Scientist: The target is the UDP N-acetylglucosamine O-acyltransferase C-terminal domain-containing protein from Bacteroidota.

Target sequence: MNLAGHITIDDYAILGGLTAVHQFVQIGRHVMVGGGSLVMKDVPHYVKAARNPLSYEGVNSIGLRRRGFTQEQINNIHEIYRYLFIKNSNISQGLKMVQAELPDTAEKDEIVQFIMASQRGIMKGYHSTIS

Starting minibinder: DDDDEKKKERAKRIIRILKRIMYIILKIYEAAENIVEALGGKAKLAQRLKRILQKIYMALQKIKAKYKEIADQ

A model of the two together, with the target as the first chain:
């Protein structure tokens, strides 16, 4: 049965109304899922997700600022997801490059850990071509 | 003092070694994922390898975090 209303899965995650979540899906902290979504895949920390199929819509910058994250922290998170969803051929290559090239932060460690632990796989990282 | 600075420098060296190992683990994880994509359901051994690599990576990440505390003091 699809779930209606807000569902809190990890700290500060917000699920819009009429969102359905598949069994065993993991939803990370500070996530915002748009209303009317069908969540079939895991949603990593700090992201906005919407559309069908559920896709990356950017970092939840507004929620993070409200919760005391600095602009530098948010920029670092944004760069991590650029590596994972845009710059590299796939998430596995992105993980490797994030470890090699981006600064060590608690947010990076949490994101990498979440992705490696995922059983159902990570939601799509669809984005418009950046030019 | 000098003892504290030597302790911090040793911790930084250990962190660099851990990061090299963690990178190698992610390279092997990438290879395992490629096998899973190519073979689908026939890739049970590659799936098990991914889970083992995940556990090892997480253990190393915890160890690295402890040394980071020492290095940052």
């Amino acid at each position: 049965m699809n779930l209606a209303g807000h569902i809190t899965i990890d700290d500060y995650a917000i699920l819009g109304g009429l969102t359905a979540v598949h069994q065993f899906v993991q939803i990370g902290r500070h996530v915002m899922v748009g209303g009317g979504s069908l969540v079939m895949k895991d949603v990593p920390h700090y992201v906005k997700a919407a559309r069908n199929p559920l896709s990356y819509e950017g970092v939840n910058s507004i929620g993070l600022r409200r919760r005391g994250f600095t602009q530098e922290q948010i920029n670092n998170i944004h760069e991590i997801y650029r590596y994972l969803f845009i710059k590299n051929s796939n998430i596995s290559q992105g993980l490797k490059m994030v470890q090699a090239e981006l600064p060590d932060t608690a947010e990076k460690d949490e994101i990498v850990q979440f992705i490696m632990a995922s059983q159902r796989g990570i939601m799509k990282g669809y984005h418009s071509t950046i030019s | 003092d000098d003892d504290d600075e030597k302790k911090k420098e040793r911790a930084k060296r250990i962190i660099r070694i851990l990061k090299r190992i963690m990178y190698i683990i992610l390279k092997i994880y990438e290879a395992a994922e490629n096998i899973v994509e190519a073979l689908g359901g026939k890739a049970k051994l590659a799936q098990r390898l991914k889970r083992i690599l995940q556990k090892i990576y997480m253990a190393l990440q915890k160890i690295k975090a402890k040394y980071k505390e020492i290095a940052d003091q």

Colleague: All structures and outcomes here come from computation, not experiment.

Scientist: Does changing the binder by Q54M, Y57S and M58Q gain or lose affinity?

Colleague: It is predicted to lose heavily, with no reliable bound structure. Originally, these second-helix residues cover the target's V112, Q113, M116 and A117, and Y57 hydrogen-bonds to its Q99. Serine probably leaves a gap, but the changes can't be judged separately.

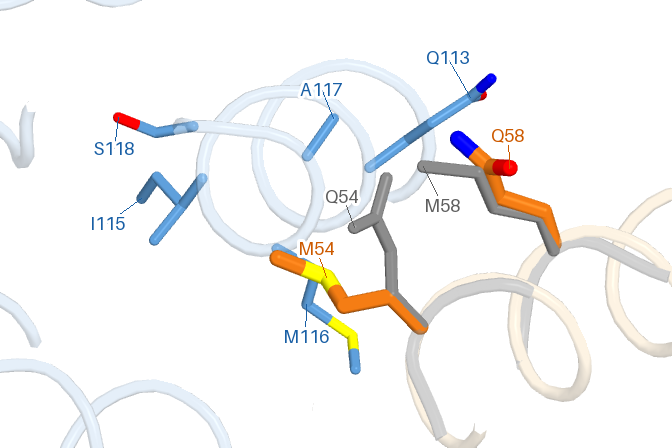
Q54M and M58Q, overlaid on the earlier pose near Q113, M116 and A117, with old side chains gray, new ones orange and target residues blue. The close-ups each come from a single predicted structure, whose polar contacts are dashed; the text goes by what most predictions agree on, which may be fewer bonds.

Scientist: Would Q54L count as an affinity-maturing change?

Colleague: Yes, the predicted gain is large, making this the running best. Leucine rests on the target's M116 and A117 as glutamine did, but probably suits that nonpolar patch better than an amide. Nearby, the binder's Y57 trades its hydrogen bond to target Q99 for packing.

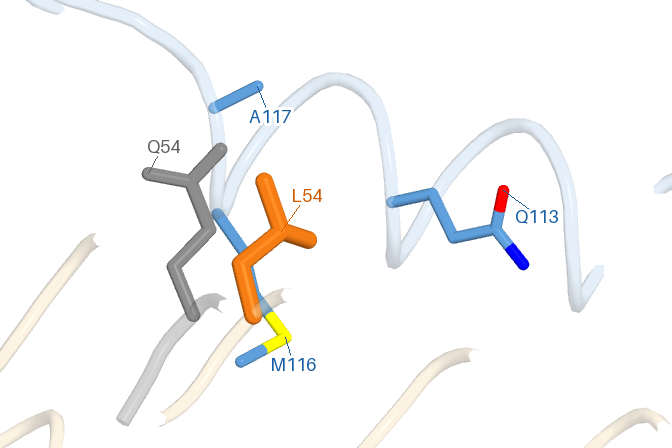
Q54L beside target Q113, M116 and A117.

Scientist: Suppose I say D3Y, K19R and K64R would impair recognition. True?

Colleague: Not true; predicted recognition improves, and all three carry forward. R19 keeps lysine's salt bridge to the target's D104, while R64 now bridges both D104 and D109. Arginine's broad charged tip may suit this acidic pair, despite the target's positive K108 nearby. Y3 makes no lasting contact, though no change is tested alone.

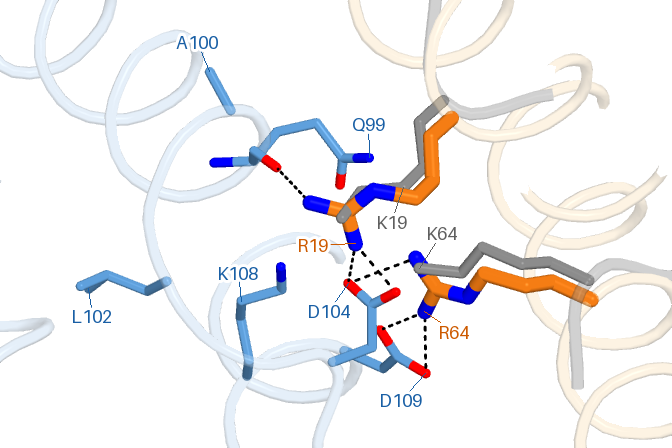
K19R and K64R among target Q99, D104, K108 and D109.

Scientist: Do Y23R, L53Y and Y57F gain or lose against the running best?

Colleague: They lose badly in the prediction, which finds no convincing pose. Y23 lay against the target's K96 and A100, where arginine could meet repulsion. Phenylalanine lacks the hydroxyl for Y57's bond to target Q99, restored in the last trial, and position 53, which only grazed target M116, grows bulkier. Any could contribute.

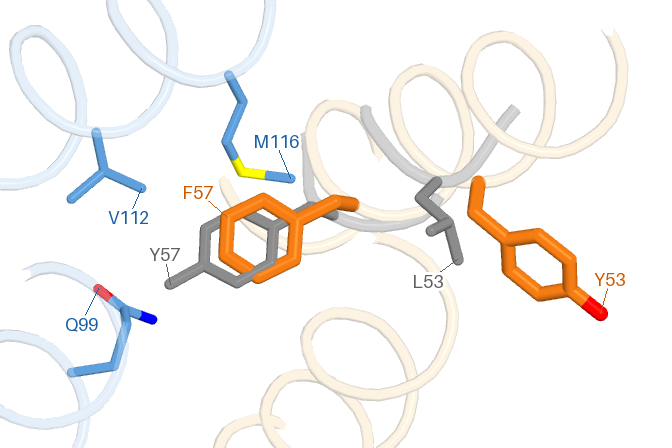
Y57F and L53Y near target Q99, V112 and M116.

Scientist: Would L54E mature affinity?

Colleague: No, it sharply erodes predicted affinity, leaving no dependable complex. Leucine covered the target's M116 and A117. Burying a charge there probably costs much more than burying the original neutral glutamine.

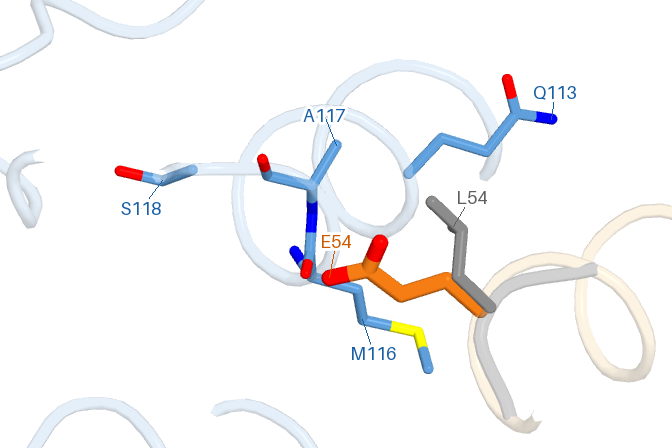
L54E, overlaid on the earlier pose beside target M116 and A117.

Scientist: L26H with Y29R would impair recognition: true or false?

Colleague: True, severely, as no trustworthy pose is predicted. On the binder's first helix, both original residues touch the target's L95 and M116, with L26 also reaching K96 and Q99. Polar replacements plausibly spoil this greasy center.

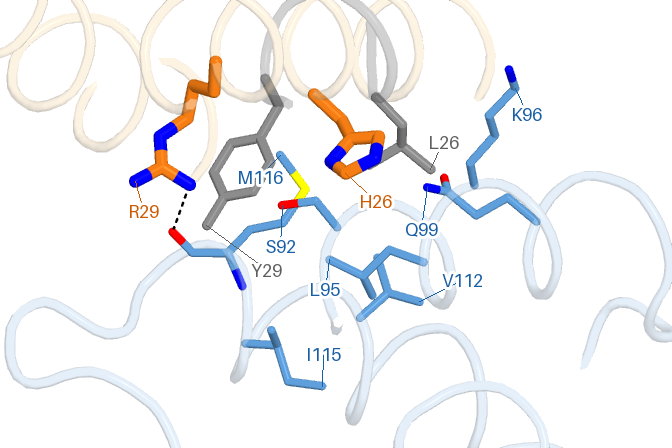
L26H and Y29R facing target L95, K96, Q99 and M116.

Scientist: Which way does affinity go with M22S, L26G and R64L?

Colleague: Far down, by prediction, with the binder's placement uncertain. Glycine removes L26's packing and can loosen a helix, serine shortens the side chain against target Q99, and leucine can't form salt bridges with target D104 and D109. Their shares are unknown.

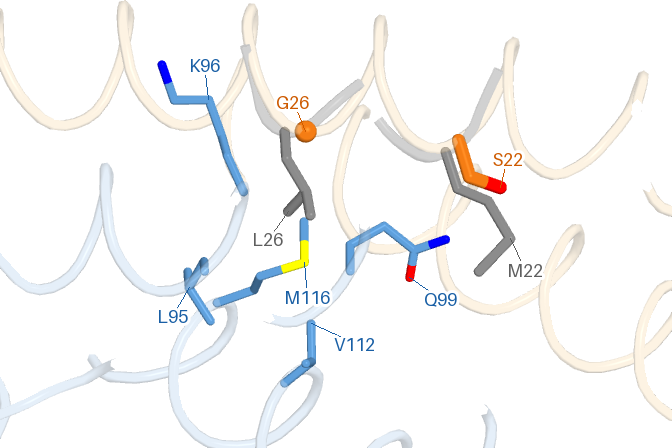
L26G and M22S, overlaid on the earlier pose near target L95, Q99 and M116.

Scientist: Are M22A and Q61T affinity-maturing?

Colleague: Yes, predicted affinity rises, and the pair joins the running best. A22 still touches the target's Q99. T61 gives up glutamine's hydrogen bonds to target D109 but still packs there and bonds to Q113. The binder's L26 now reaches target V112, so smaller side chains may allow a closer fit.

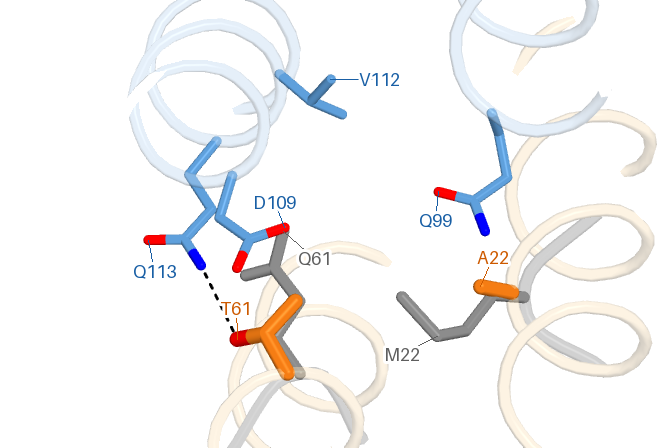
Q61T and M22A with target Q99, D109, V112 and Q113.

Scientist: Is it true that R19F, Y23W and Y57H would impair recognition?

Colleague: Yes, predicted recognition collapses, with no credible pose. Phenylalanine forfeits R19's salt bridge to target D104, tryptophan may crowd target K96 and A100, and histidine offers less surface to target V112 and M116. No single cause stands out.

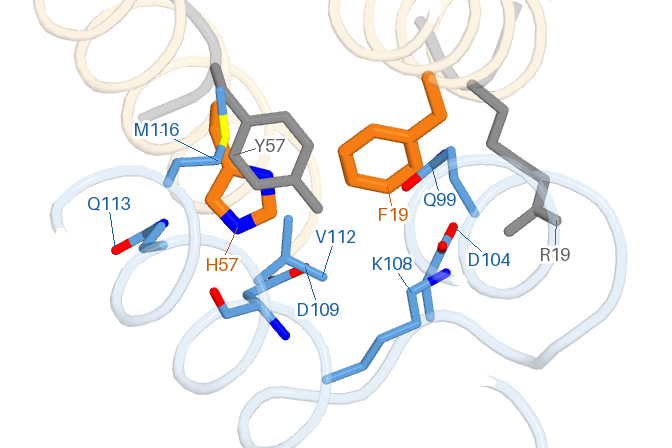
Y57H and R19F, overlaid on the earlier pose near target Q99, D104 and M116.

Scientist: Is Y23V with T61R a gain or a loss?

Colleague: A predicted loss. R61 adds a salt bridge to the target's D109, but V23 lies against its Q99 and A100, giving up tyrosine's contact with K96. That lost packing may outweigh the bridge, or arginine may simply be too bulky.

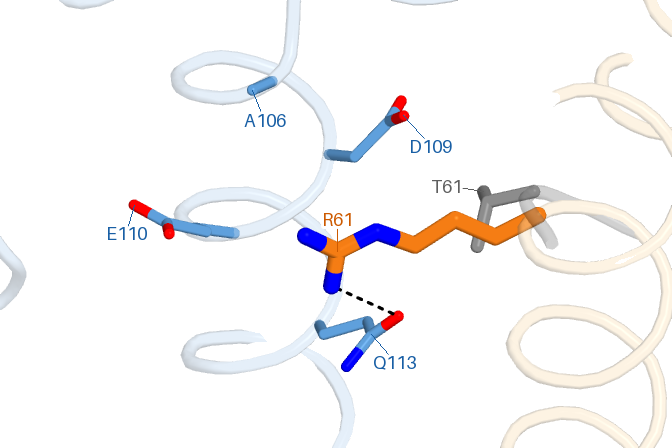
T61R near target D109, E110 and Q113.

Scientist: Would L26M and M58N mature affinity?

Colleague: No, predicted affinity falls steeply, and the binder moves to another surface. M26 meets the target's L38 and P53, while N58, whose predecessor lay on Q113, just brushes N52. The pair seems to undermine the original fit, although methionine keeps position 26 nonpolar.

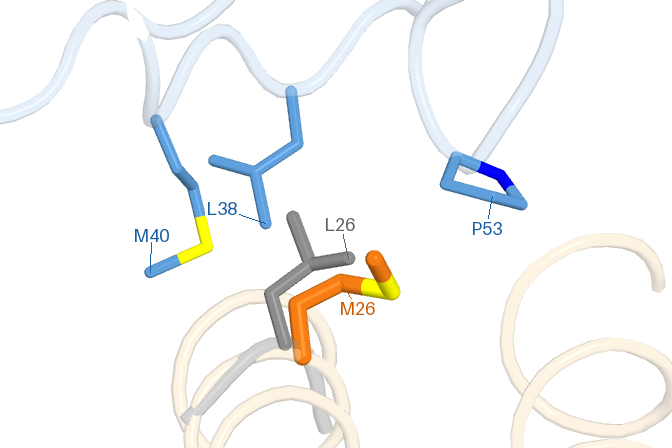
L26M near target L38, M40 and P53, with the old binder overlaid on the new pose.

Scientist: I25L would impair recognition. True?

Colleague: Not true; predicted recognition stays about level, and the change isn't kept. Either residue only skims the target's M116. The binder's Y57 loses its hydrogen bond to target Q99, apparently at little cost.

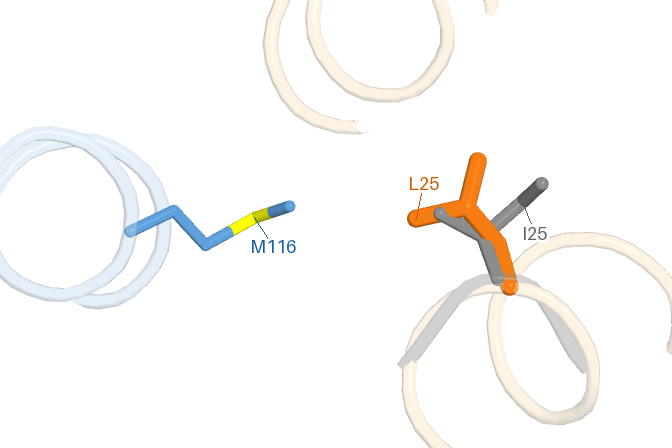
I25L beside target M116.

Scientist: Do Y23E, L54I and R64S gain or lose affinity?

Colleague: They bring a large predicted loss and no settled pose. Glutamate removes the ring against target K96 and A100, and serine abandons the bridges to target D104 and D109. Isoleucine branches nearer the backbone than leucine and may fit target M116 and A117 differently, but it isn't tested alone.

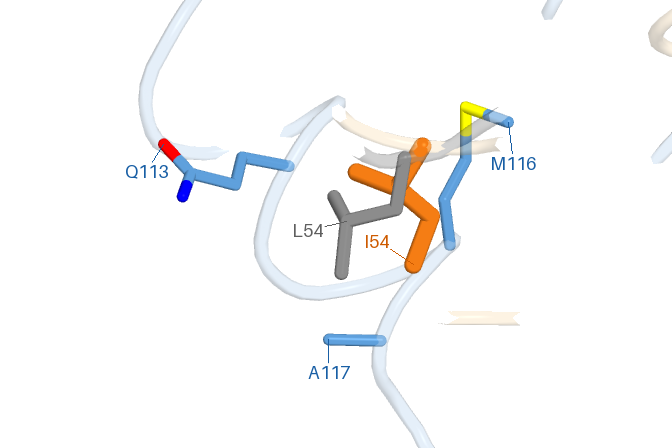
L54I next to target Q113, M116 and A117.

Scientist: Would you call R19H with E33A affinity-maturing?

Colleague: No, predicted affinity stays roughly flat, so the running best stands. H19 replaces the salt bridge to target D104 with a hydrogen bond and adds contact with Q99, which may compensate. Position 33 hardly reaches target S92 either way.

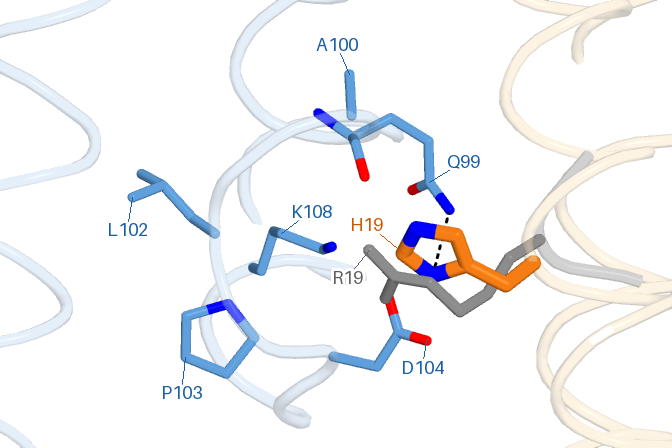
R19H among target Q99, D104 and K108.

Scientist: And if I claim L26Q impairs recognition?

Colleague: The prediction agrees strongly, giving no reliable complex. Leucine nestles among the target's L95, K96, Q99, V112 and M116. Glutamine is similar in size, so burying its polar amide is the likely problem.

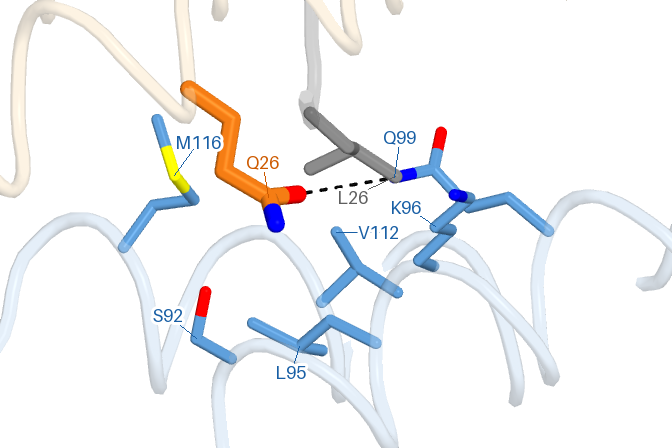
L26Q surrounded by target L95, K96, Q99, V112 and M116.

Scientist: Does affinity rise or fall with L26D and Y57T?

Colleague: It is predicted to fall sharply, with no clear placement. Aspartate brings charge to leucine's nonpolar seat, and threonine can't span the target's V112, Q113 and M116 as tyrosine did. Both probably hurt.

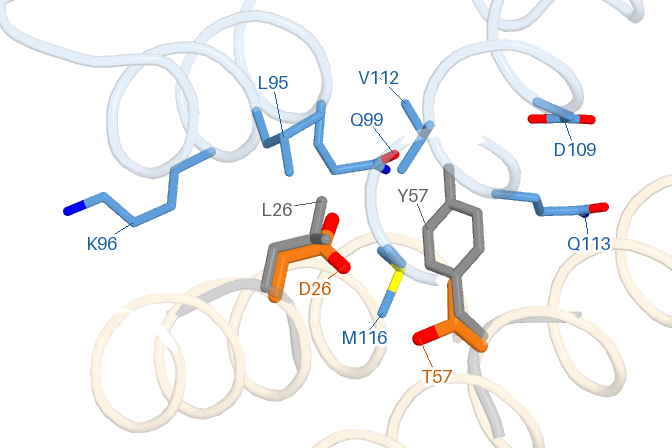
L26D and Y57T, overlaid on the earlier pose near target L95, V112 and M116.

Scientist: Would D4S mature affinity?

Colleague: No, predicted affinity is about the same, and it isn't adopted. Near the start of the binder's first helix, neither residue keeps contact with the target.

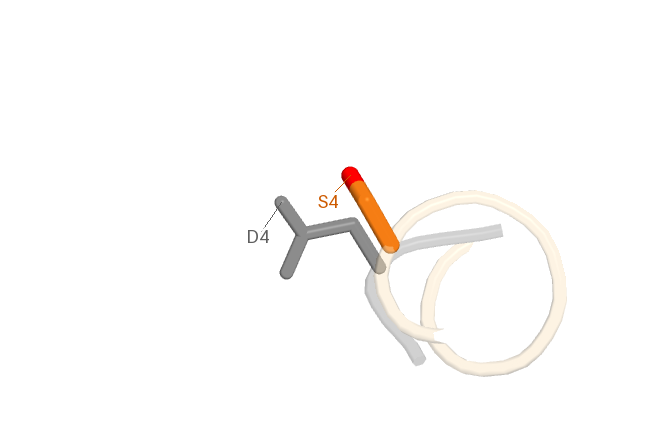
D4S, with no target residue close enough to show.

Scientist: Which design comes out best overall?

Colleague: The one carrying D3Y, K19R, M22A, Q54L, Q61T and K64R, predicted to bind far better than the start.

Its sequence is: DDYDEKKKERAKRIIRILRRIAYIILKIYEAAENIVEALGGKAKLAQRLKRILLKIYMALTKIRAKYKEIADQ

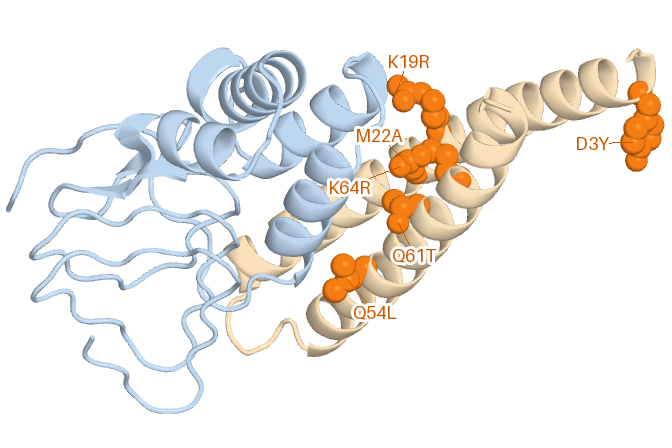
The final complex, with the target pale blue, the binder pale orange and changed side chains as orange spheres.

Scientist: So what does this target want from a binder?

Colleague: The predictions favor nonpolar cover for its L95, V112, M116 and A117. Leucines at binder positions 26 and 54 have the clearest support, from single changes. Tyrosines at 23, 29 and 57 and methionine at 58 extend that cover, though they are replaced only in combinations.

Around this center, the favored design has arginines at 19 and 64 facing the target's acidic D104 and D109, E30 pairing with its K96, and small residues at 22 and 61. Histidine appears tolerable at 19, and binder positions 4, 25 and 33 seem forgiving. The predictions argue against polar residues at 26, negative charge at 54, and giving up central packing for an extra salt bridge.